Reading an Interface: A Minibinder for an Activator of Hsp90 ATPase Homologue 1/2-like Domain

The most distinctive residue of this site is a glutamate: a negative charge on a strand of the target, set close to aromatic and greasy neighbors. A binder here has to satisfy a charge and cover oily surface at once. The target is the activator of Hsp90 ATPase homologue 1/2-like C-terminal domain-containing protein from Cryobacterium, and the binder is a helical minibinder of 68 residues.

Target sequence: MDVNSNLSPQRGRALGARSARSYTHGMERRQFSIEVAAPAAVVWSTMFDESTYRQWTSVFTPDSYFEGTWQPGTEIRFLGSSPEGAGSGMTGVFGVITDHRPYEFVAIEYQGQIVNDADDISSPEAQQLIGARESYTFVQNDGSTTVTIDVDTADNYDQILSELWPKGLAKLKELAEAAVARRQPDQP

Starting binder sequence: MDEEKLKKFLKKNKKFLKDFAKYFEKEFPGFNLSDSDNLLDYLPLLFIAKRYFPKEYKKFREEFEKKQ

Structure prediction before any mutation:
Amino acid sequence: MDVNSNLSPQRGRALGARSARSYTHGMERRQFSIEVAAPAAVVWSTMFDESTYRQWTSVFTPDSYFEGTWQPGTEIRFLGSSPEGAGSGMTGVFGVITDHRPYEFVAIEYQGQIVNDADDISSPEAQQLIGARESYTFVQNDGSTTVTIDVDTADNYDQILSELWPKGLAKLKELAEAAVARRQPDQP
Amino acid sequence: MDEEKLKKFLKKNKKFLKDFAKYFEKEFPGFNLSDSDNLLDYLPLLFIAKRYFPKEYKKFREEFEKKQ
Repeated sequence: MDVNSNLSPQRGRALGARSARSYTHGMERRQFSIEVAAPAAVVWSTMFDESTYRQWTSVFTPDSYFEGTWQPGTEIRFLGSSPEGAGSGMTGVFGVITDHRPYEFVAIEYQGQIVNDADDISSPEAQQLIGARESYTFVQNDGSTTVTIDVDTADNYDQILSELWPKGLAKLKELAEAAVARRQPDQP
Repeated sequence: MDEEKLKKFLKKNKKFLKDFAKYFEKEFPGFNLSDSDNLLDYLPLLFIAKRYFPKEYKKFREEFEKKQ
């Protein structure tokens, strides 16, 4: 049986059919992993529920959040303006959920940026991020789950991601393991 | 994307990109971008900033534009 492991980048369309996409030269997939002493369902809920999402991503920057449902074919938006603190519009990036397999896998393909509440898919800045991918893989073994993050990035930006993702994943681990210790109310 | 449009964008925004890269280098010791002669190396910084540091990006851009 095929297992969706840390080897499973989404089945993406080949970007080489559009020659202008040569600006993705030097993009490499970077991978970050952590083992969490919790079932995949708990780790998944901790990662994607809005309140815990804000907690584990706060190590990137305060006020990080998402808008979207994570369902296949729908948009996902990554934003950083506080709703109470922002007199100005939202800034961030957005993509489409290209694969969603509960408790196993989520994949994103980026499609544009958000500048002051407006979507931008056509500027040179927005065009350079089109097709970049980000995915999350969950593999459960007994009572533990290995979470693997795959992200596309340029070669010289690895240092930034290497300071962010391990910290975010460590916080995710803390939250998910605490949720197990509280015995999430599963129905009898 | 049209390579001519991209080159024009990079040239028009060269000062911002270099100043922002220096700002980021202070935050992340070991990251080194501002010495690069290839402006294409700066584009991923904009994505990184909007994905991971959108509030700081917005603050920096506002301060940069005040100095103009």

The glutamate is the target's E134. In the starting design, the binder's R51, in helix 2, forms a salt bridge with it, hydrogen-bonds to the target's Y110, and packs on F78 and V93. Next door, the binder's Y52 reaches F60, L161, L164 and W165 of the target, while K50 pairs with E125. Every structure and every binding effect described here comes from computation; none was measured in a laboratory.

1. The first mutant carries M1V, in the loop at the binder's start, and K58Q, in helix 3. It is predicted to bind more tightly than the starting design and becomes the best design so far. M1 packed on the target's Y23, P124 and Q127, whereas V1 only grazes Q127. K58 hydrogen-bonded to S88 and to the backbone of G89; Q58 bonds instead to T91 and N116, and the binder's R61 also gains a bond to N116. Glutamine's neutral, polar side chain probably suits these polar partners, though the two replacements were not separated.

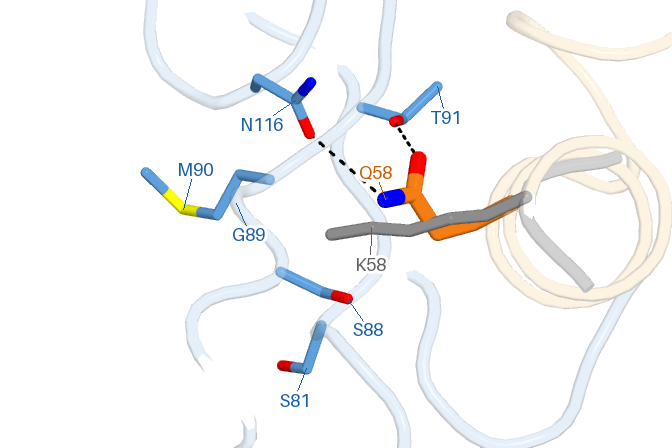
K58Q near the target's S88, G89, T91 and N116, with the old side chain in gray, the new one in orange and target residues in blue. Here and below, any dashes link polar atoms that lie close in one sampled model; a bond that most other predictions lack is treated as absent in the text.

2. The next mutant combines L45E, in helix 2, with E56L, in helix 3. It scores about level with the best design so far, which stays unchanged. E45 keeps its backbone hydrogen bond to the target's Y157 and its packing there, and adds a bond to N156. L56 gives up the bond that E56 made to T61. The binder also shifts, and backbone bonds from P29 to Q159 and from D41 to Y157 disappear. Gains and losses may simply offset each other.

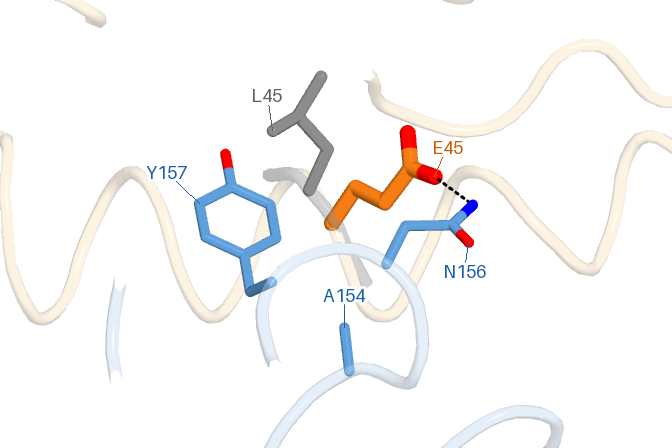
L45E beside the target's A154, N156 and Y157.

3. Here E56L returns, now with L43I in helix 2. This mutant is superior by the score and becomes the best design so far. L43 packed on the target's Q128; I43 packs on Q128 and L129. L56 again loses the bond to T61, but the backbone of the binder's Y52 now bonds to T61, and R61 packs on V115. In exchange, F28 loses its contacts with I160 and E163. The added greasy contact at L129 may help, but L43I was not tried alone, and the whole pose moves.

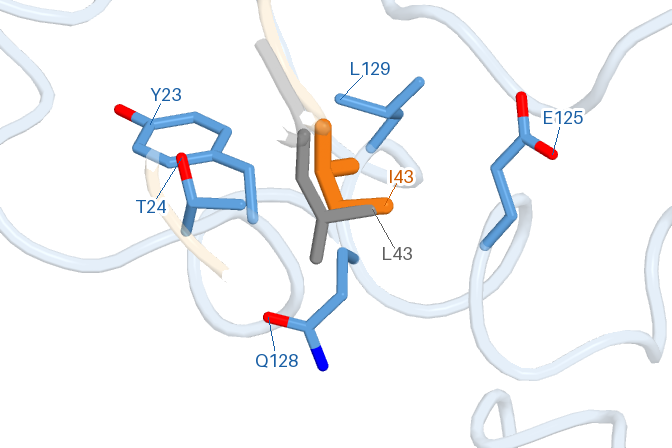
L43I facing the target's E125, Q128 and L129.

4. K50R and R51K exchange one positive residue for another at two neighboring positions in helix 2. The mutant ranks far lower in the predictions, so the best design so far is kept. R50 retains the salt bridge with the target's E125 and the hydrogen bond to Q113, losing only its packing on G92. K51 still pairs with E134 but loses the hydrogen bond to Y110 and the packing on F78. Nearby, Y52 loses its backbone bond to T61 and its contact with L164. A positive charge alone seems not to be enough for this pair of positions.

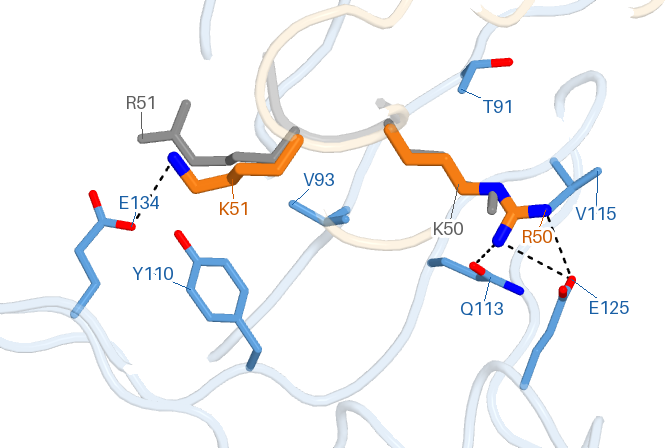
K50R and R51K among the target's Q113, E125, Y110 and E134.

5. This mutant has F24Y, in helix 1, and L40A, in helix 2. The predicted effect is strongly negative, and the best design so far stands. Y24 still packs on the target's I160, as F24 did. L40 only brushed H25 and Q128, and A40 only brushes Y23. These contacts do not account for so large a drop.

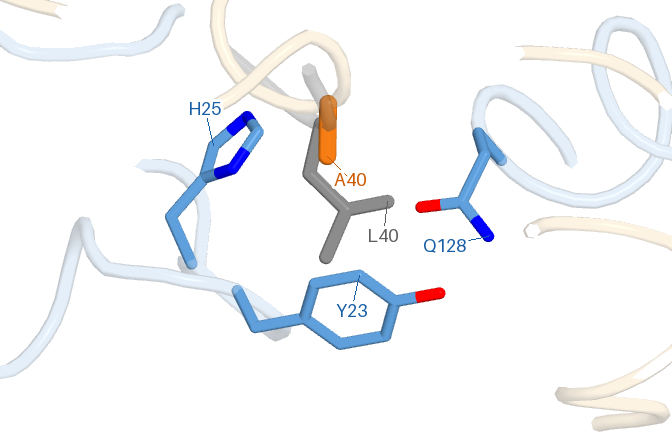
L40A near the target's Y23, H25 and Q128.

6. D41N and Y52L both fall in helix 2. Together they are predicted to bind far more weakly, and the mutant is set aside. D41 bonds to the target's Y157 through its backbone. Y52 packs on F60, L161, L164 and W165, hydrogen-bonds to W165, and bonds to T61 through its backbone. The model gives no dependable placement for the mutant, so its new contacts cannot be read. Leucine is greasy but has no hydroxyl, so it could not replace the side-chain bond to W165, which may be part of the cost.

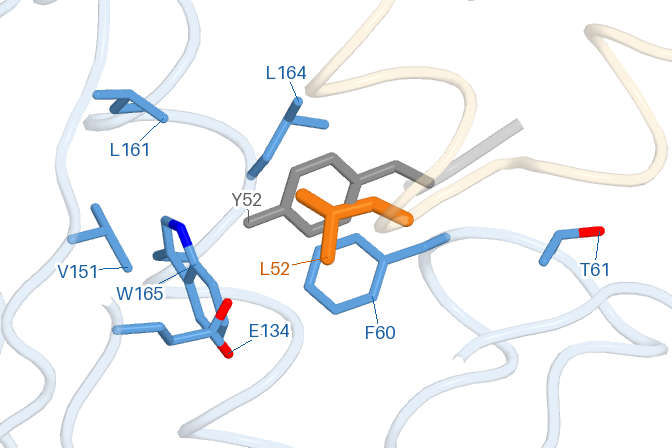
Y52L in the region of the target's F60, L161, L164 and W165.

7. D2M, in the opening loop, is paired with K5I, in helix 1. The mutant is inferior by the score, and the best design so far remains. The binder's D2 made only slight contact with the target's M1 and D2, and M2 makes only slight contact with R21. K5 packed on P124, which I5 merely grazes. The binder's K55 also loses its packing on D63. The shorter isoleucine may reach P124 less well, but D2M could contribute too.

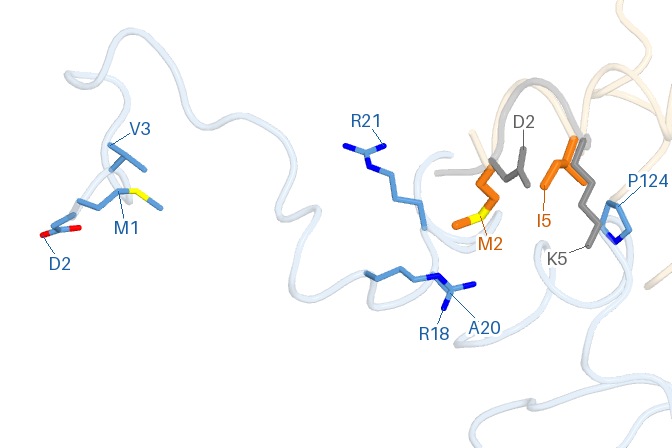
D2M and K5I near the target's M1, D2, R21 and P124.

8. F47K and Y52F, both in helix 2, make up the next mutant. It ranks far lower, and the best design so far is retained. F47 packs on the target's V93, Y110 and L129, a largely greasy patch. Y52F keeps the aromatic ring but drops the hydroxyl, and with it the means to bond to W165 through the side chain. No trustworthy pose emerges. A charged lysine is probably a poor match for the patch under F47, though either replacement could be responsible.

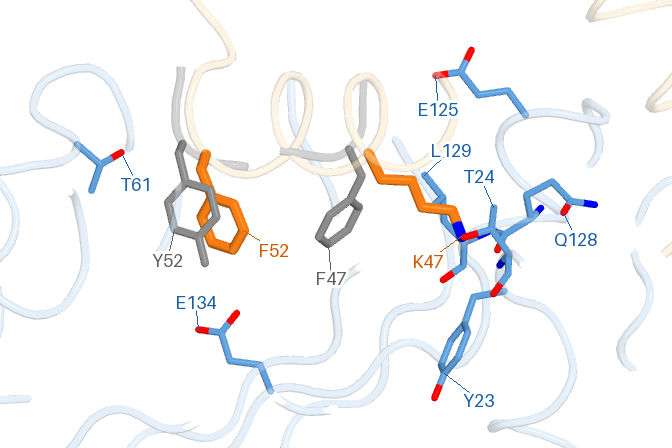
F47K and Y52F laid onto the earlier design's pose, with the target's T61, L129 and E134 among the residues drawn.

9. K50L, in helix 2, comes with E62K, in helix 3. This mutant is predicted to bind more weakly, so the best design so far does not change. K50 packed on the target's T91, G92, Q113 and V115, bonded to Q113 and paired with E125; L50 keeps only the packing on G92 and Q113. E62 loses its bond to S88, and K62 just touches A86. Uncharged leucine cannot pair with E125, a likely part of the loss, but E62K was present as well.

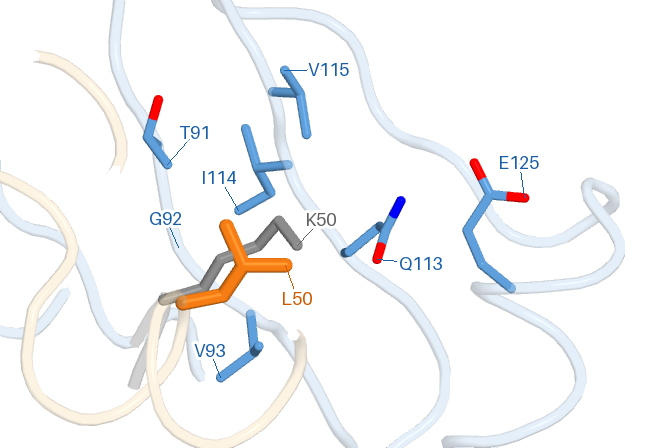
K50L near the target's T91, G92, Q113, V115 and E125.

10. F24K, in helix 1, and R51F, in helix 2, come next. The predicted effect is negative by a wide margin, and the mutant is not kept. F24 packed on the target's I160, and R51 held E134 and Y110 while packing on F78 and V93. The modelled complex is too uncertain to show what replaces them. Phenylalanine carries no charge to answer E134, a plausible cost, while F24K may add its own.

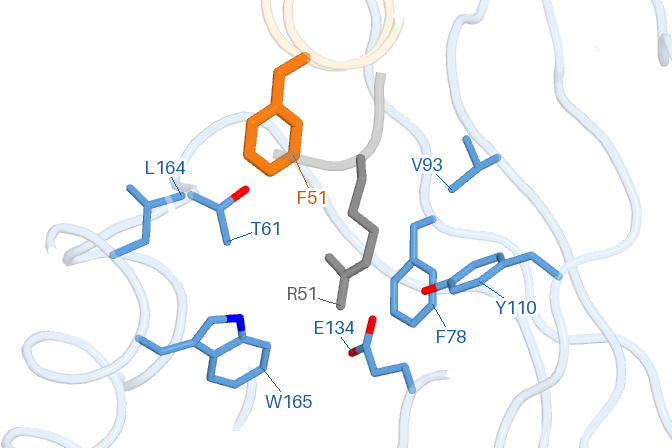
R51F laid onto the earlier design's pose, near the target's F78, V93, Y110 and E134.

11. L33K, in a loop, joins P54A, at the start of helix 3. By the score this mutant is far inferior, and the best design so far holds its place. L33 packed on the target's Y157; K33 packs on N156 instead. P54 packed on S64, G80 and T91, where A54 makes only faint contact with L79, G80 and T91. The pose shifts, and Y52 loses its backbone bond to T61. Alanine's smaller side chain probably covers less surface, though L33K is not excluded.

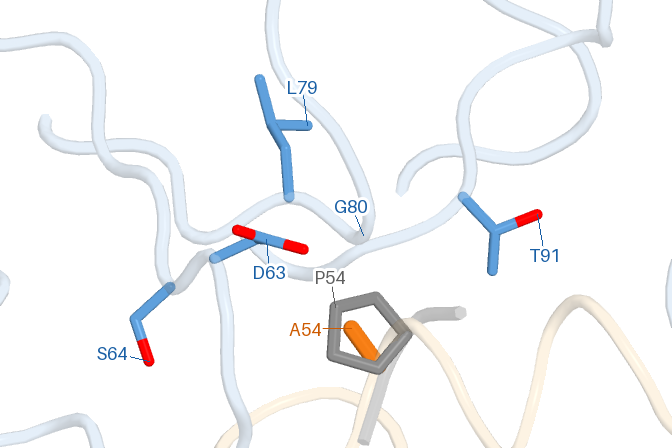
P54A against the target's S64, L79, G80 and T91.

12. Two aromatic replacements, D2F and F53Y, both lie in loops. The mutant is predicted to bind far more weakly, leaving the best design so far in place. Yet F2 gains packing on the target's Y23 and Q127, and Y53 touches F60 as well as L164. Elsewhere, K50 stops packing on Q113, and Y52 exchanges its backbone bond to T61 for a bond to E134. The contacts do not clearly explain the size of the fall.

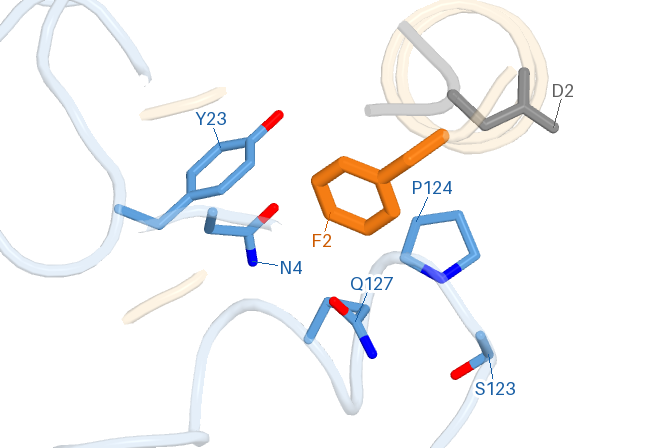
D2F near the target's Y23, P124 and Q127, with the old binder laid onto the new pose.

13. G30Q, in a loop, is combined with E62K, seen earlier beside K50L. This mutant ranks higher and becomes the best design so far. The backbone of G30 bonded to the target's Q159, but Q30 makes no lasting contact. E62 bonded to S88, which K62 only skims. The listed contacts therefore shrink and do not explain the gain. The result does show that E62K can sit in an improved design, which makes K50L the likelier source of the earlier loss, without proving it.

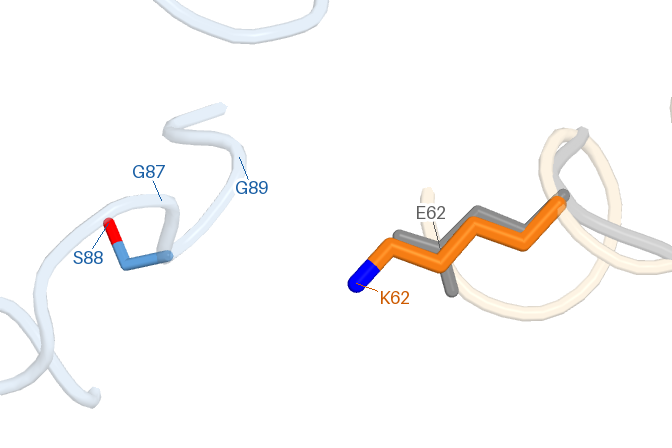
E62K near the target's G87, S88 and G89.

14. R51N, in helix 2, is tried with Y57W, in helix 3. The mutant ranks far lower, and the best design so far is unchanged. R51 now also bonds to the target's S64 through its backbone, alongside its contacts with F78, V93, Y110 and E134; Y57 packs on T91. The prediction offers no firm pose. Asparagine is shorter and uncharged, so it probably cannot do arginine's work at E134, but Y57W may share the blame.

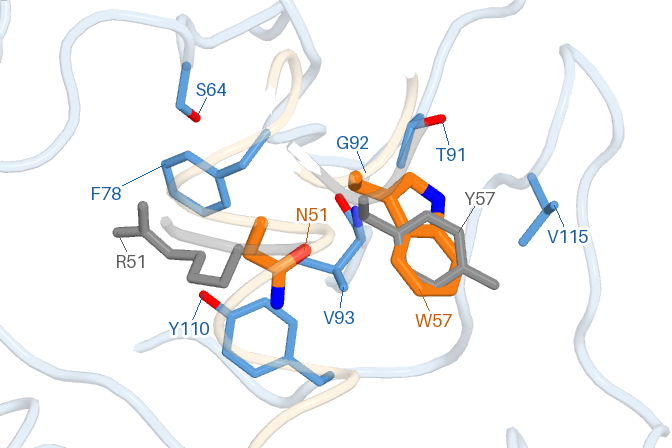
R51N and Y57W laid onto the earlier design's pose, near the target's S64, F78, T91, V93 and Y110.

15. Y42V and R51E are both in helix 2. Their predicted effect is heavily negative, and the best design so far survives. Y42 made only light contact with the target's Y157, whereas R51 paired with E134. Again the model reaches no reliable arrangement. A glutamate facing E134 would set like charges against each other, the probable main problem, although Y42V was not tested separately.

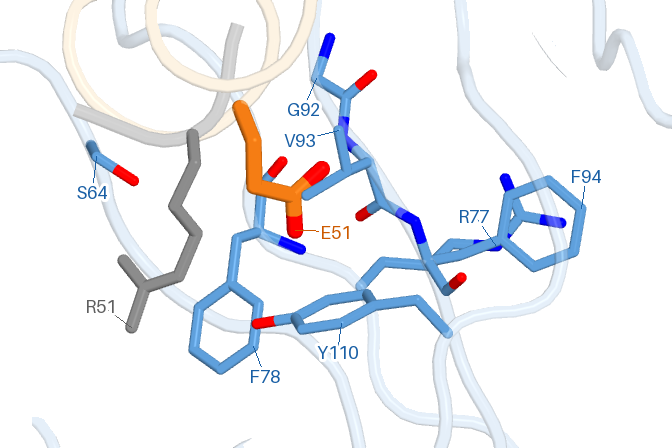
R51E laid onto the earlier design's pose, near the target's S64, F78, V93 and Y110.

16. F24W, in helix 1, accompanies R51F, in helix 2. The mutant is far inferior by the score and is not adopted. F24 packed on the target's I160, and R51 made its usual contacts with S64, F78, V93, Y110 and E134. Their replacements have no well-defined position. As before, phenylalanine could suit the greasy neighbors but leaves E134 without a charged partner; F24W remains a possible contributor.

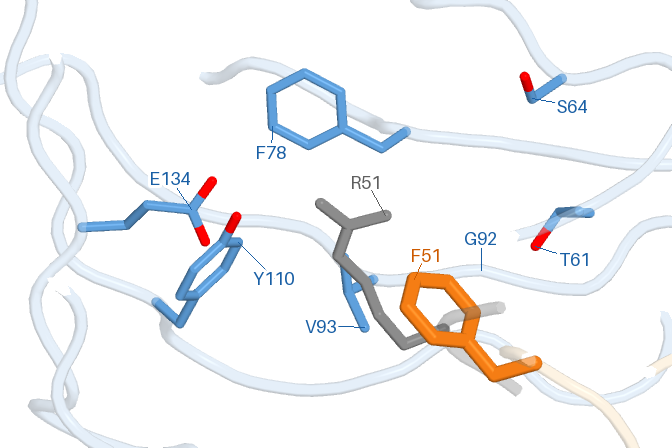
R51F near the target's F78, V93, Y110 and E134.

The best design overall is the mutant with G30Q and E62K, which also carries M1V, K58Q, L43I and E56L. It is predicted to bind far more tightly than the starting design.

Final binder sequence: VDEEKLKKFLKKNKKFLKDFAKYFEKEFPQFNLSDSDNLLDYIPLLFIAKRYFPKLYQKFRKEFEKKQ

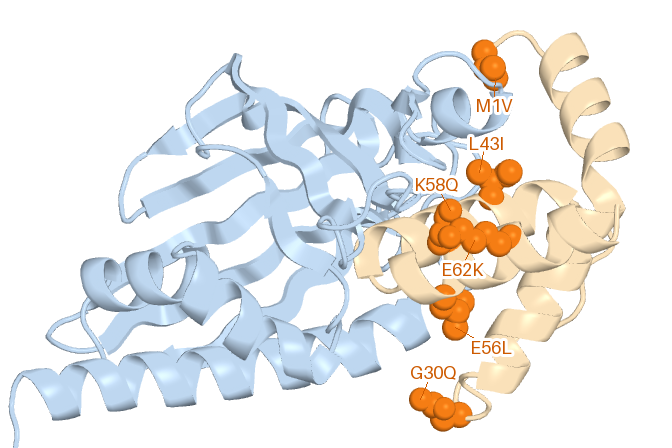
The whole final complex, with the target in pale blue, the binder in pale orange and the side chains that differ from the start as orange spheres.

What does this target want from a binder? The predictions favor a helix that presents a positive charge, an aromatic ring and greasy side chains in a fixed order. Position 51 is the clearest case. Arginine both pairs with the target's E134 and bonds to Y110, and every mutant with lysine, phenylalanine, asparagine or glutamate there falls far behind, though each carried a second replacement. Position 50 favors a positive side chain for E125 and Q113; leucine loses both interactions, while arginine keeps them but was tried only beside R51K.

Position 52 favors tyrosine, whose ring packs near W165 and whose side chain bonds to it. Leucine and phenylalanine both appear in much weaker predicted binders, again with partners. Position 47 favors a large greasy side chain against V93, Y110 and L129, and position 43 accepts isoleucine near Q128 and L129. Phenylalanine at 24 and proline at 54 are best left alone, since every mutant that changed them ranks far lower, even where the contacts do not say why.

Helix 3 is more forgiving at its polar positions: glutamine at 58, leucine at 56 and lysine at 62 all occur in the best design. The predictions advise against removing or reversing the charge facing E134, and against putting a charge on the greasy patch at 47. They also caution against counting contacts alone, because one mutant gained packing and fell, while another lost contacts and rose.